# Substitutions in an antibody Fv against a Micrococcaceae DUF7455 domain-containing protein

The starting design is an antibody Fv: VH: QVQLVQSGAEVKKPGASVKVSCKAFGYTFTRRFMHWVRQAPGQGLEWVGWITPKYGITNYAQKFQGRVTMTRDTSISTAYMELSRLRSDDTAVYYCARDGDGEPAIAIWGQGTMVTVSS VL: DIQMTQSPSSVSASVGDRVTIACRASESIDDYLNWYQQRPGKAPQLLIYAADNLASGVPSRFSGSGSGTDFTLTINSLQPEDFATYYCQQDYSDYYTFGGGTKLEIK

Its target is a DUF7455 domain-containing protein from Micrococcaceae: MKEAMMTTTAIASRELNTMDRCDRCGAQAYVRVVLESSGGELLFCGHHARSVEATLKPMSSQWQDETSRLNEKATVSVD

The predicted pose of the binder on its target:
């Protein structure tokens, strides 16, 4: 158990940052998927998270969506 | 240099199986999905499926469900696609491919493997 | 599956011409539309991703537009190396589909 936890990401305890990269294209990741079967982690940019949602979300114990952070860079309101 | 190198051309009889390999160079194999795309002579492109090399999870186009098996060996950075119960209309070039770096689209392609199914 | 319909299936044009190729999705795919160029005997090459972003190394004479269901690839001032087959492809769903292709031939 201890070696698996050292080689896999902890299930519920981390926030995404600029060092977290999409497992499809290497862009910054905004969605973290924890697989139910293994507790293993996959990370996705907003684009690829939408692409894989139907396939991977049903097999996940956690679907951590931080894509709202993309909207935090939105332009200043003009009205 | 990122490169995908595929196994050589195959000639098979109807009813047989074929297994195409794709060896990855120049990047961490487990950090990208691998796609398979085929193209029959004179025809368009057809997506077959993908595999996550990190965990071996697969997703196949409905047309190939039940006949295709995608696997990988992470110790040699190699993906495989096996297609069973071959028919003449499975004659095609089979490509492995992955997404580009920082570009959310398939951008890096192997050289292709011609699979010919004839009696 | 999301069907992708390309038109025209072929077009003849001369060096220096402007060519427009259309692609329509059977349902909305937002901007999840990619364009590929394929020369005879070669693997496809990515031109445009996410409807309107040029892929690395692609000349600026290529441009993409559209969202939802209707998309366009435009090639300004055709060059000899642009005579190839062009494919659109959606990655909105995890069951990727390609358009039938548009063959661009020298007039």
């Amino acid at each position: 158990m201890k070696e698996a936890m050292m080689t896999t990401t902890a299930i519920a305890s981390r926030e995404l940052n600029t060092m977290d990269r999409c497992d499809r294209c290497g862009a910054q990741a905004y969605v973290r998927v924890v697989l139910e079967s293994s507790g293993g982690e996959l990370l996705f940019c907003g684009h690829h998270a939408r692409s894989v949602e139907a396939t991977l979300k049903p097999m996940s114990s956690q679907w951590q969506d931080e894509t709202s952070r993309l909207n935090e860079k939105a332009t200043v309101s003009v009205d | 240099q990122v490169q995908l190198v595929q196994s050589g051309a195959e000639v098979k009889k109807p009813g047989a199986s074929v297994k195409v390999s794709c060896k990855a160079f120049g990047y961490t194999f487990t950090r990208r999905f691998m796609h398979w795309v085929r193209q029959a002579p004179g025809q368009g492109l057809e997506w077959v499926g993908w595999i996550t090399p990190k965990y071996g999870i697969t997703n196949y186009a409905q047309k190939f469900q039940g006949r295709v098996t995608m696997t990988r060996d992470t110790s040699i950075s190699t993906a495989y696609m096996e297609l069973s119960r071959l028919r003449s209309d499975d004659t095609a070039v089979y490509y492995c491919a992955r997404d580009g770096d920082g570009e959310p689209a398939i951008a890096i392609w192997g050289q292709g493997t011609m699979v010919t199914v004839s009696s | 599956d999301i069907q992708m319909t390309q038109s025209p299936s072929s077009v003849s044009a001369s060096v220096g011409d402007r060519v427009t190729i259309a692609c329509r999705a059977s349902e909305s795919i937002d901007d999840y539309l990619n364009w590929y160029q394929q020369r005879p005997g070669k693997a496809p090459q990515l031109l445009i991703y996410a409807a309107d972003n040029l892929a690395s190394g692609v000349p600026s004479r290529f441009s993409g537009s559209g969202s939802g269901t209707d998309f366009t690839l435009t090639i300004n001032s055709l060059q000899p190396e642009d005579f190839a087959t062009y494919y659109c492809q959606q990655d909105y769903s995890d069951y990727y589909t390609f358009g039938g292709g548009t063959k661009l031939e020298i007039k």

All structures and binding outcomes here are computed, and none comes from an experiment. Numbering is sequential along each chain and follows no antibody scheme.

CDR-H2 lies across target L35, L42, L56 and M59. Heavy-chain F33 and D99 and light-chain Y96 gather around target loop residue R24, while CDR-L1 and CDR-L3 follow the target's helical stretch from H47 to T55.

## Heavy-chain G102D and light-chain D94S

Heavy-chain G102 shares a backbone hydrogen bond with target C25; light-chain D94 contacts target S51, V52 and T55. With both substitutions included, the binder is predicted to track the starting design closely. D102 adds a bond to the target A27 backbone while S94 largely disengages, so the effects may cancel. The start remains the working design.

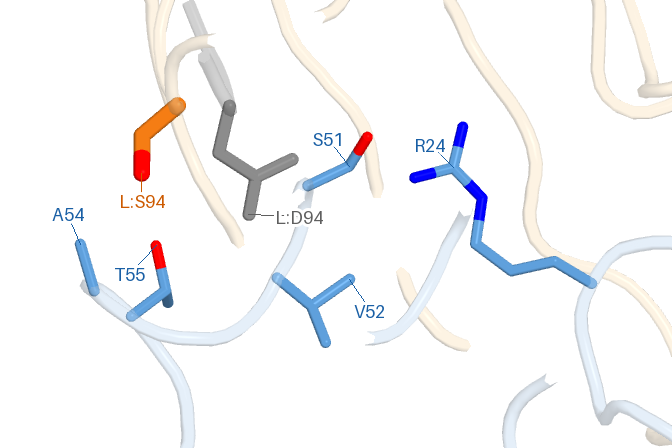
Light-chain D94S near target S51, V52 and T55, with the old side chain gray, the new orange and target residues blue. Each close-up shows one of several predicted models, with close polar atoms joined by dashes; the text counts only contacts that most of the models share.

## Light-chain Y96E

Light-chain Y96, in CDR-L3, hydrogen-bonds to target R24. The mutant is predicted to gain greatly in affinity and becomes the working design. Glutamate forms a salt bridge with R24, suggesting that this positively charged residue prefers an acidic neighbor to a bulky, neutral ring.

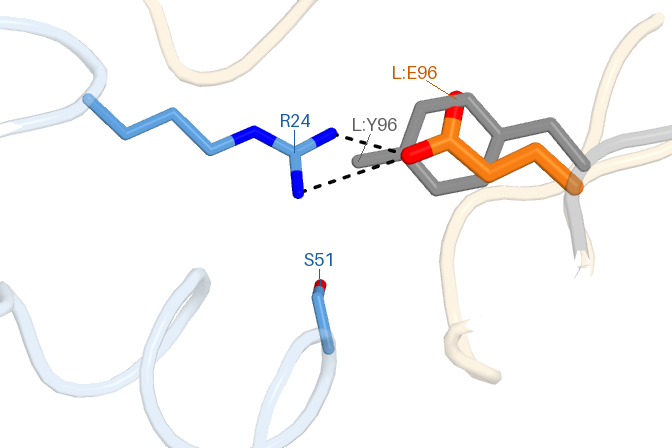
Light-chain Y96E near target R24 and S51.

## Light-chain Y32D and D94M

Light-chain Y32 rests against target H47 and R50, bonding to the H47 backbone; light-chain D94 bonds to target S51 and T55. Modelled against the target, the mutant shows a large loss in affinity and is discarded. D32 gains a salt bridge to R50 but loses the backbone bond, and M94 contacts only target A54. Light-chain D91 also loses its S51 bond. Either substitution could loosen the hold on the helix.

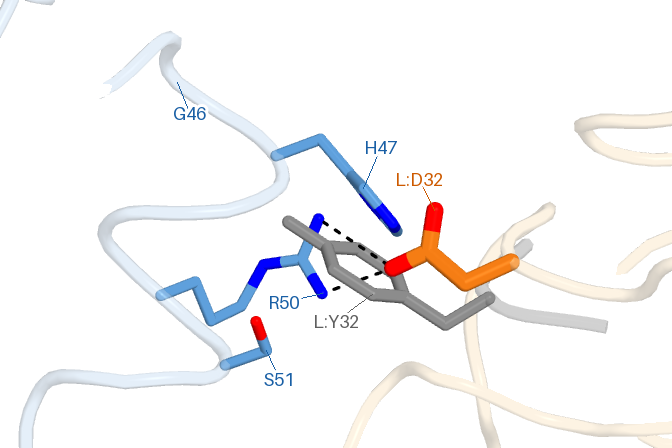
Light-chain Y32D near target H47 and R50.

## Heavy-chain A105T and light-chain Y32L

Heavy-chain A105 grazes target H48, and light-chain Y32 spans target H47 and R50. A binder carrying this pair is expected to fall far short of the working design. T105 makes no lasting contact, and L32 retains only packing against H47. Losing the tyrosine is the likely cause, although neither mutant at that position isolates it.

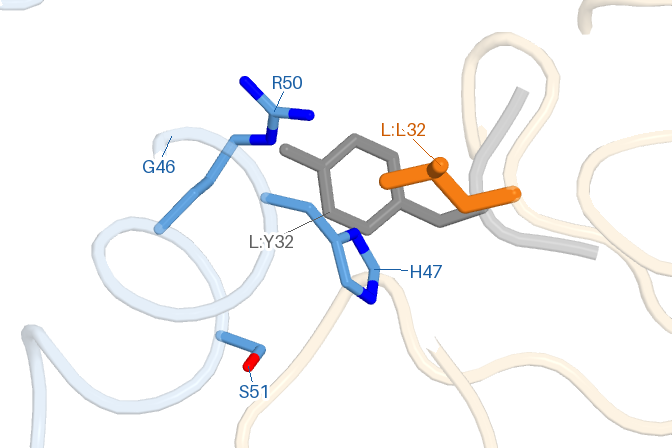
Light-chain Y32L near target H47 and R50.

## Heavy-chain D99E and light-chain D94R

Heavy-chain D99, in CDR-H3, salt-bridges target R24 and touches C25; light-chain D94 bonds to target S51 and T55. The mutant is predicted to gain affinity, and both substitutions are carried forward. E99 keeps the bridge and also reaches target H48, while R94 lies against target A54 and bonds to T55. The longer acid may fit better, but its contribution cannot be separated from the arginine's.

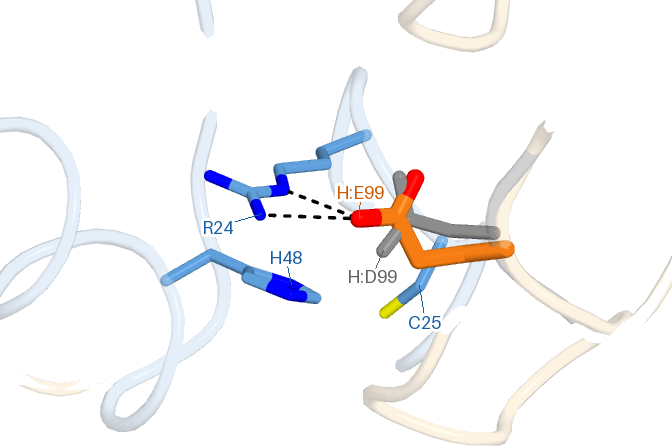
Heavy-chain D99E near target R24, C25 and H48.

## Heavy-chain R31G and light-chain Y92N

Heavy-chain R31 skims target C22, D23 and R24; light-chain Y92 lies against target R50 and hydrogen-bonds to it. The computed result is essentially unchanged affinity, and the pair is not adopted. G31 stays peripheral and N92 keeps the hydrogen bond, so this ring's packing appears dispensable.

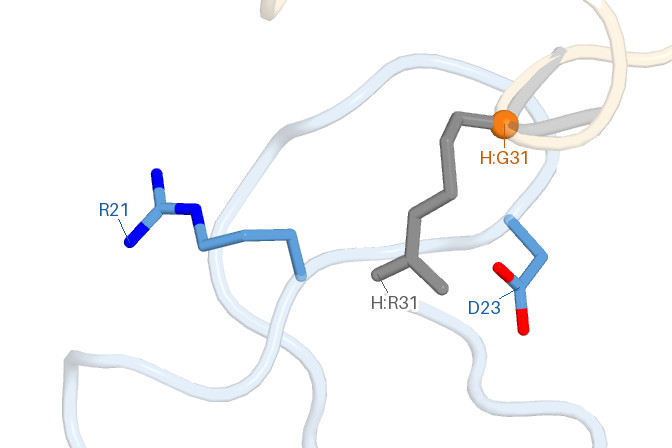
Heavy-chain R31G near target R21 and D23.

## Heavy-chain W50S and E103Y

Heavy-chain W50 covers target V52 and T55, whereas heavy-chain E103 only brushes target C25. With these substitutions, the binder is predicted to underperform the working design. S50 has no stable contact, Y103 remains marginal, and heavy-chain K54 loses a salt bridge to target D23. Serine is probably too small to replace the indole against the helix.

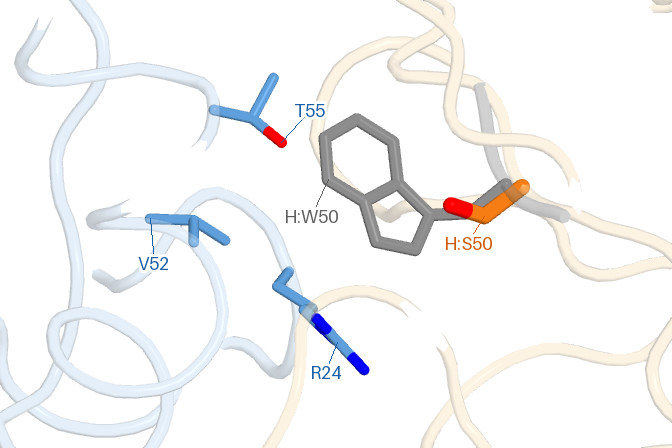
Heavy-chain W50S near target R24, V52 and T55.

## Heavy-chain R31K

Heavy-chain R31, in CDR-H1, sits at the fringe of the target's C22–R24 segment. The mutant is expected to keep the affinity of the working design, which stands. Lysine is equally detached, which probably explains the indifference.

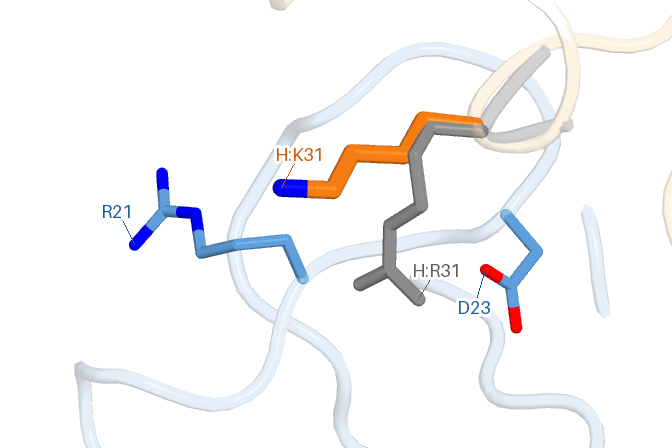
Heavy-chain R31K near target R21 and D23.

## Heavy-chain Y55F

Heavy-chain Y55 lies on target strand residues L35, G40, E41 and L42, bonding to the E41 backbone. Modelling gives no appreciable change in affinity, and tyrosine stays. Phenylalanine loses the bond but preserves the packing, implying that the ring matters more than its hydroxyl.

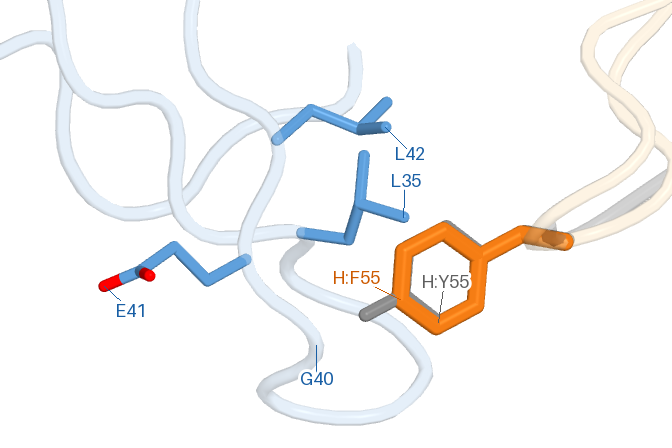
Heavy-chain Y55F near target L35, G40, E41 and L42.

## Heavy-chain T52I and P104T

Heavy-chain T52 scarcely reaches target L42; heavy-chain P104 contacts target H47 and makes a backbone hydrogen bond to H48. With both substitutions, the binder is predicted to outbind the working design and replaces it. I52 nestles against target L42 and L56, and T104 adds packing against H48, although heavy-chain K54 and N59 lose contacts. Fuller packing at either site could explain the gain.

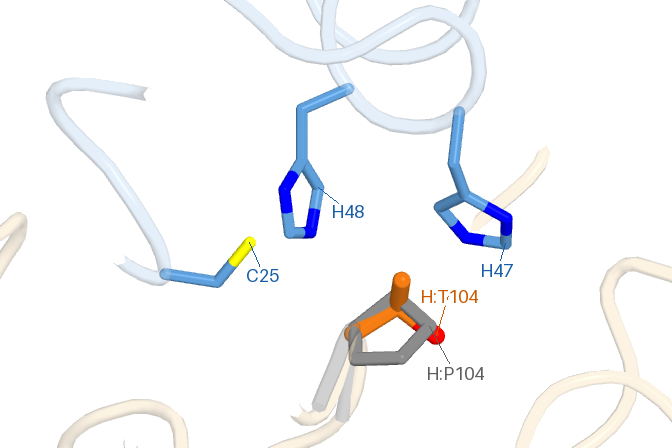
Heavy-chain P104T near target C25, H47 and H48.

## Heavy-chain R31G

Heavy-chain R31 now grazes target R21 through R24. The mutant is predicted to retain about the same affinity and is not carried forward. Glycine also makes only glancing contact, suggesting that a side chain contributes little here.

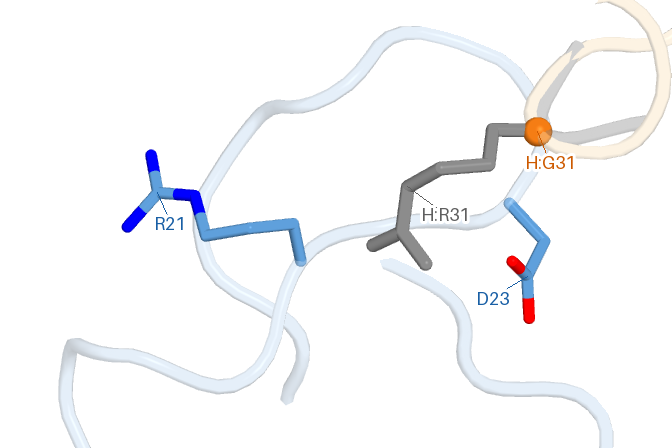
Heavy-chain R31G near target R21 and D23.

## Heavy-chain K54L and T58Q

Heavy-chain K54 bonds to the target E41 backbone, and heavy-chain T58 brushes target T55. Computed affinity hardly moves, so neither substitution is kept. L54 loses the bond and Q58 remains marginal; the lysine's bond seems to be worth little.

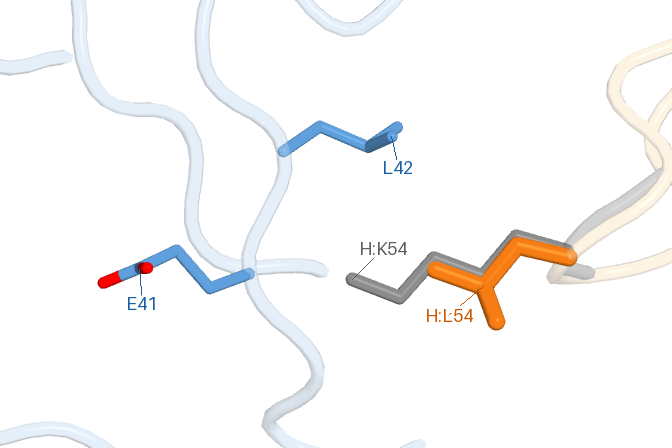
Heavy-chain K54L near target E41 and L42.

## Heavy-chain T104V

Heavy-chain T104 sits against target H47 and H48. With valine there, the binder is expected to match the working design, and threonine stays. The packing and the backbone bond to H48 persist, probably because valine has a similar branched shape and neither contact needs the hydroxyl.

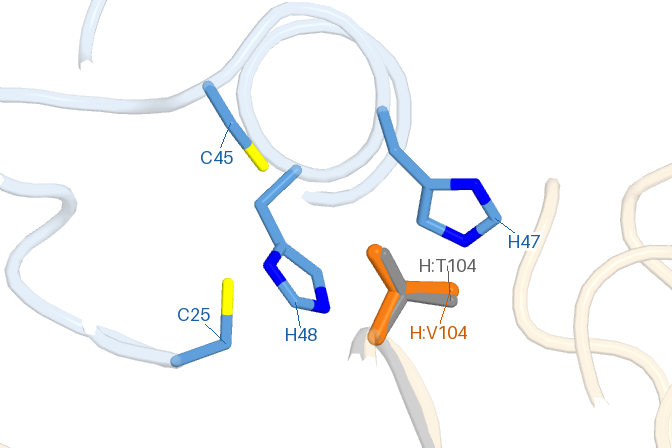
Heavy-chain T104V near target H47 and H48.

## Heavy-chain K54L and light-chain D91E

Heavy-chain K54 bonds to target E41, and light-chain D91 to target H47 and S51. The mutant is predicted to keep the working design's affinity and is set aside. L54 disengages, while E91 keeps its bonds and adds a salt bridge to target R24. That arginine already has acidic partners, so another may add little, or the two changes may offset each other.

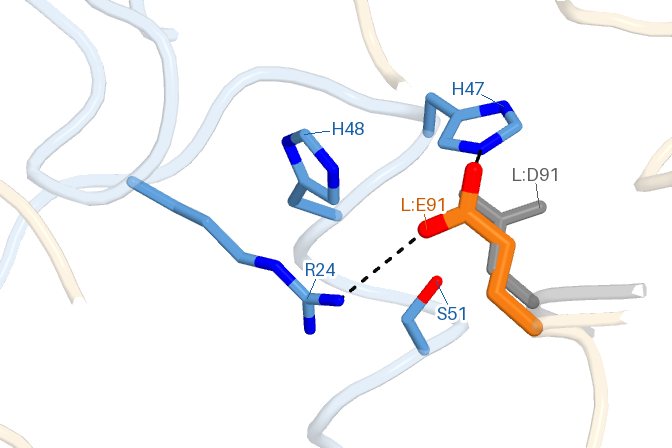
Light-chain D91E near target R24, H47 and S51.

## Heavy-chain F33S

Heavy-chain F33, in CDR-H1, fits among target D23, R24, F44 and V52. Modelled against the target, the mutant loses affinity and is discarded. Serine hydrogen-bonds to R24 but gives up the other contacts, and heavy-chain I52 loses its packing against target L42 and L56. New polar bonds apparently cannot replace this hydrophobic contact.

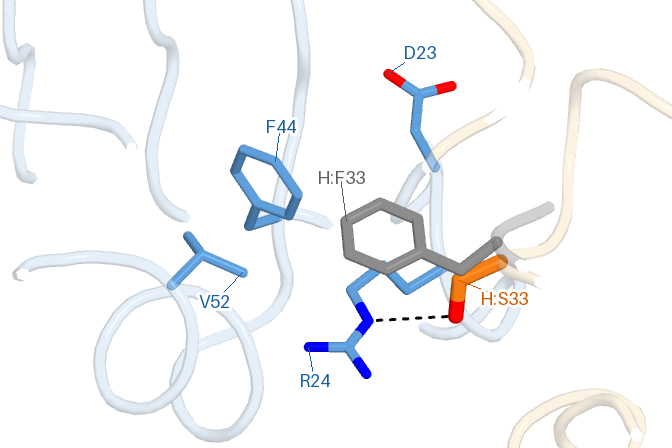
Heavy-chain F33S near target D23, R24, F44 and V52.

## Light-chain R94D and E96D

Light-chain R94 rests on target A54, and light-chain E96 salt-bridges target R24. With both substitutions, predicted binding stays close to that of the working design, which is retained. D94 recovers its bonds to target S51 and T55, while the shorter D96 hardly reaches R24. The restored bonds may offset the lost bridge, or nearby negative charge may suffice.

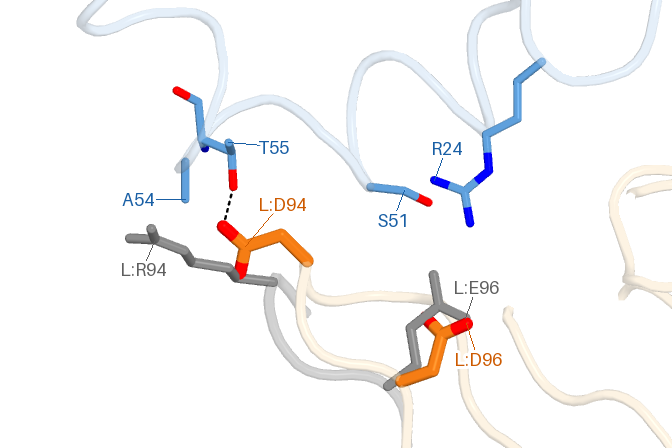
Light-chain R94D and E96D near target R24, S51, A54 and T55.

## Heavy-chain T52I, D99E and P104T with light-chain D94R and Y96E

The best design combines these substitutions and is predicted to bind far better than the start: VH: QVQLVQSGAEVKKPGASVKVSCKAFGYTFTRRFMHWVRQAPGQGLEWVGWIIPKYGITNYAQKFQGRVTMTRDTSISTAYMELSRLRSDDTAVYYCAREGDGETAIAIWGQGTMVTVSS VL: DIQMTQSPSSVSASVGDRVTIACRASESIDDYLNWYQQRPGKAPQLLIYAADNLASGVPSRFSGSGSGTDFTLTINSLQPEDFATYYCQQDYSRYETFGGGTKLEIK

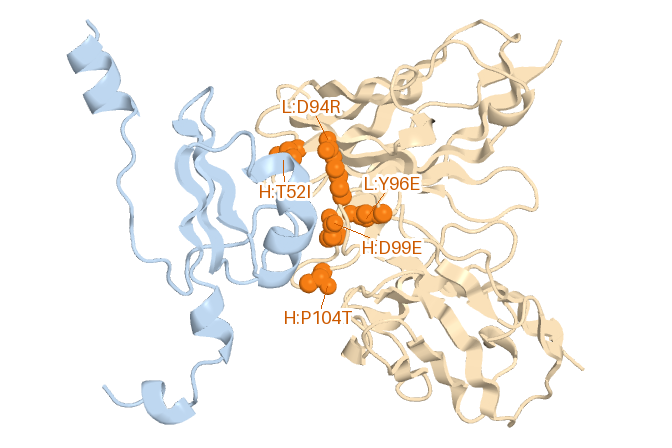
The final complex, with the target pale blue, the binder pale orange and side chains that differ from the start as orange spheres.

The predictions favor acidic side chains around target R24, here heavy-chain E99 and light-chain E96. Only light-chain Y96E shows a gain in isolation; the other gains belong to pairs.

They also favor bulky hydrophobic residues at heavy-chain 33, 50, 52 and 55, covering target L35, L42, F44 and the V52–L56 helical face. Target H47, H48 and R50 are suited by light-chain Y32 and a small branched residue at heavy-chain 104.

Heavy-chain 31 and 54 and light-chain 92 tolerate the changes tried. The changes to avoid are serine at heavy-chain 33 and, on the evidence of paired substitutions, removing the rings of heavy-chain W50 or light-chain Y32, even where new polar contacts form.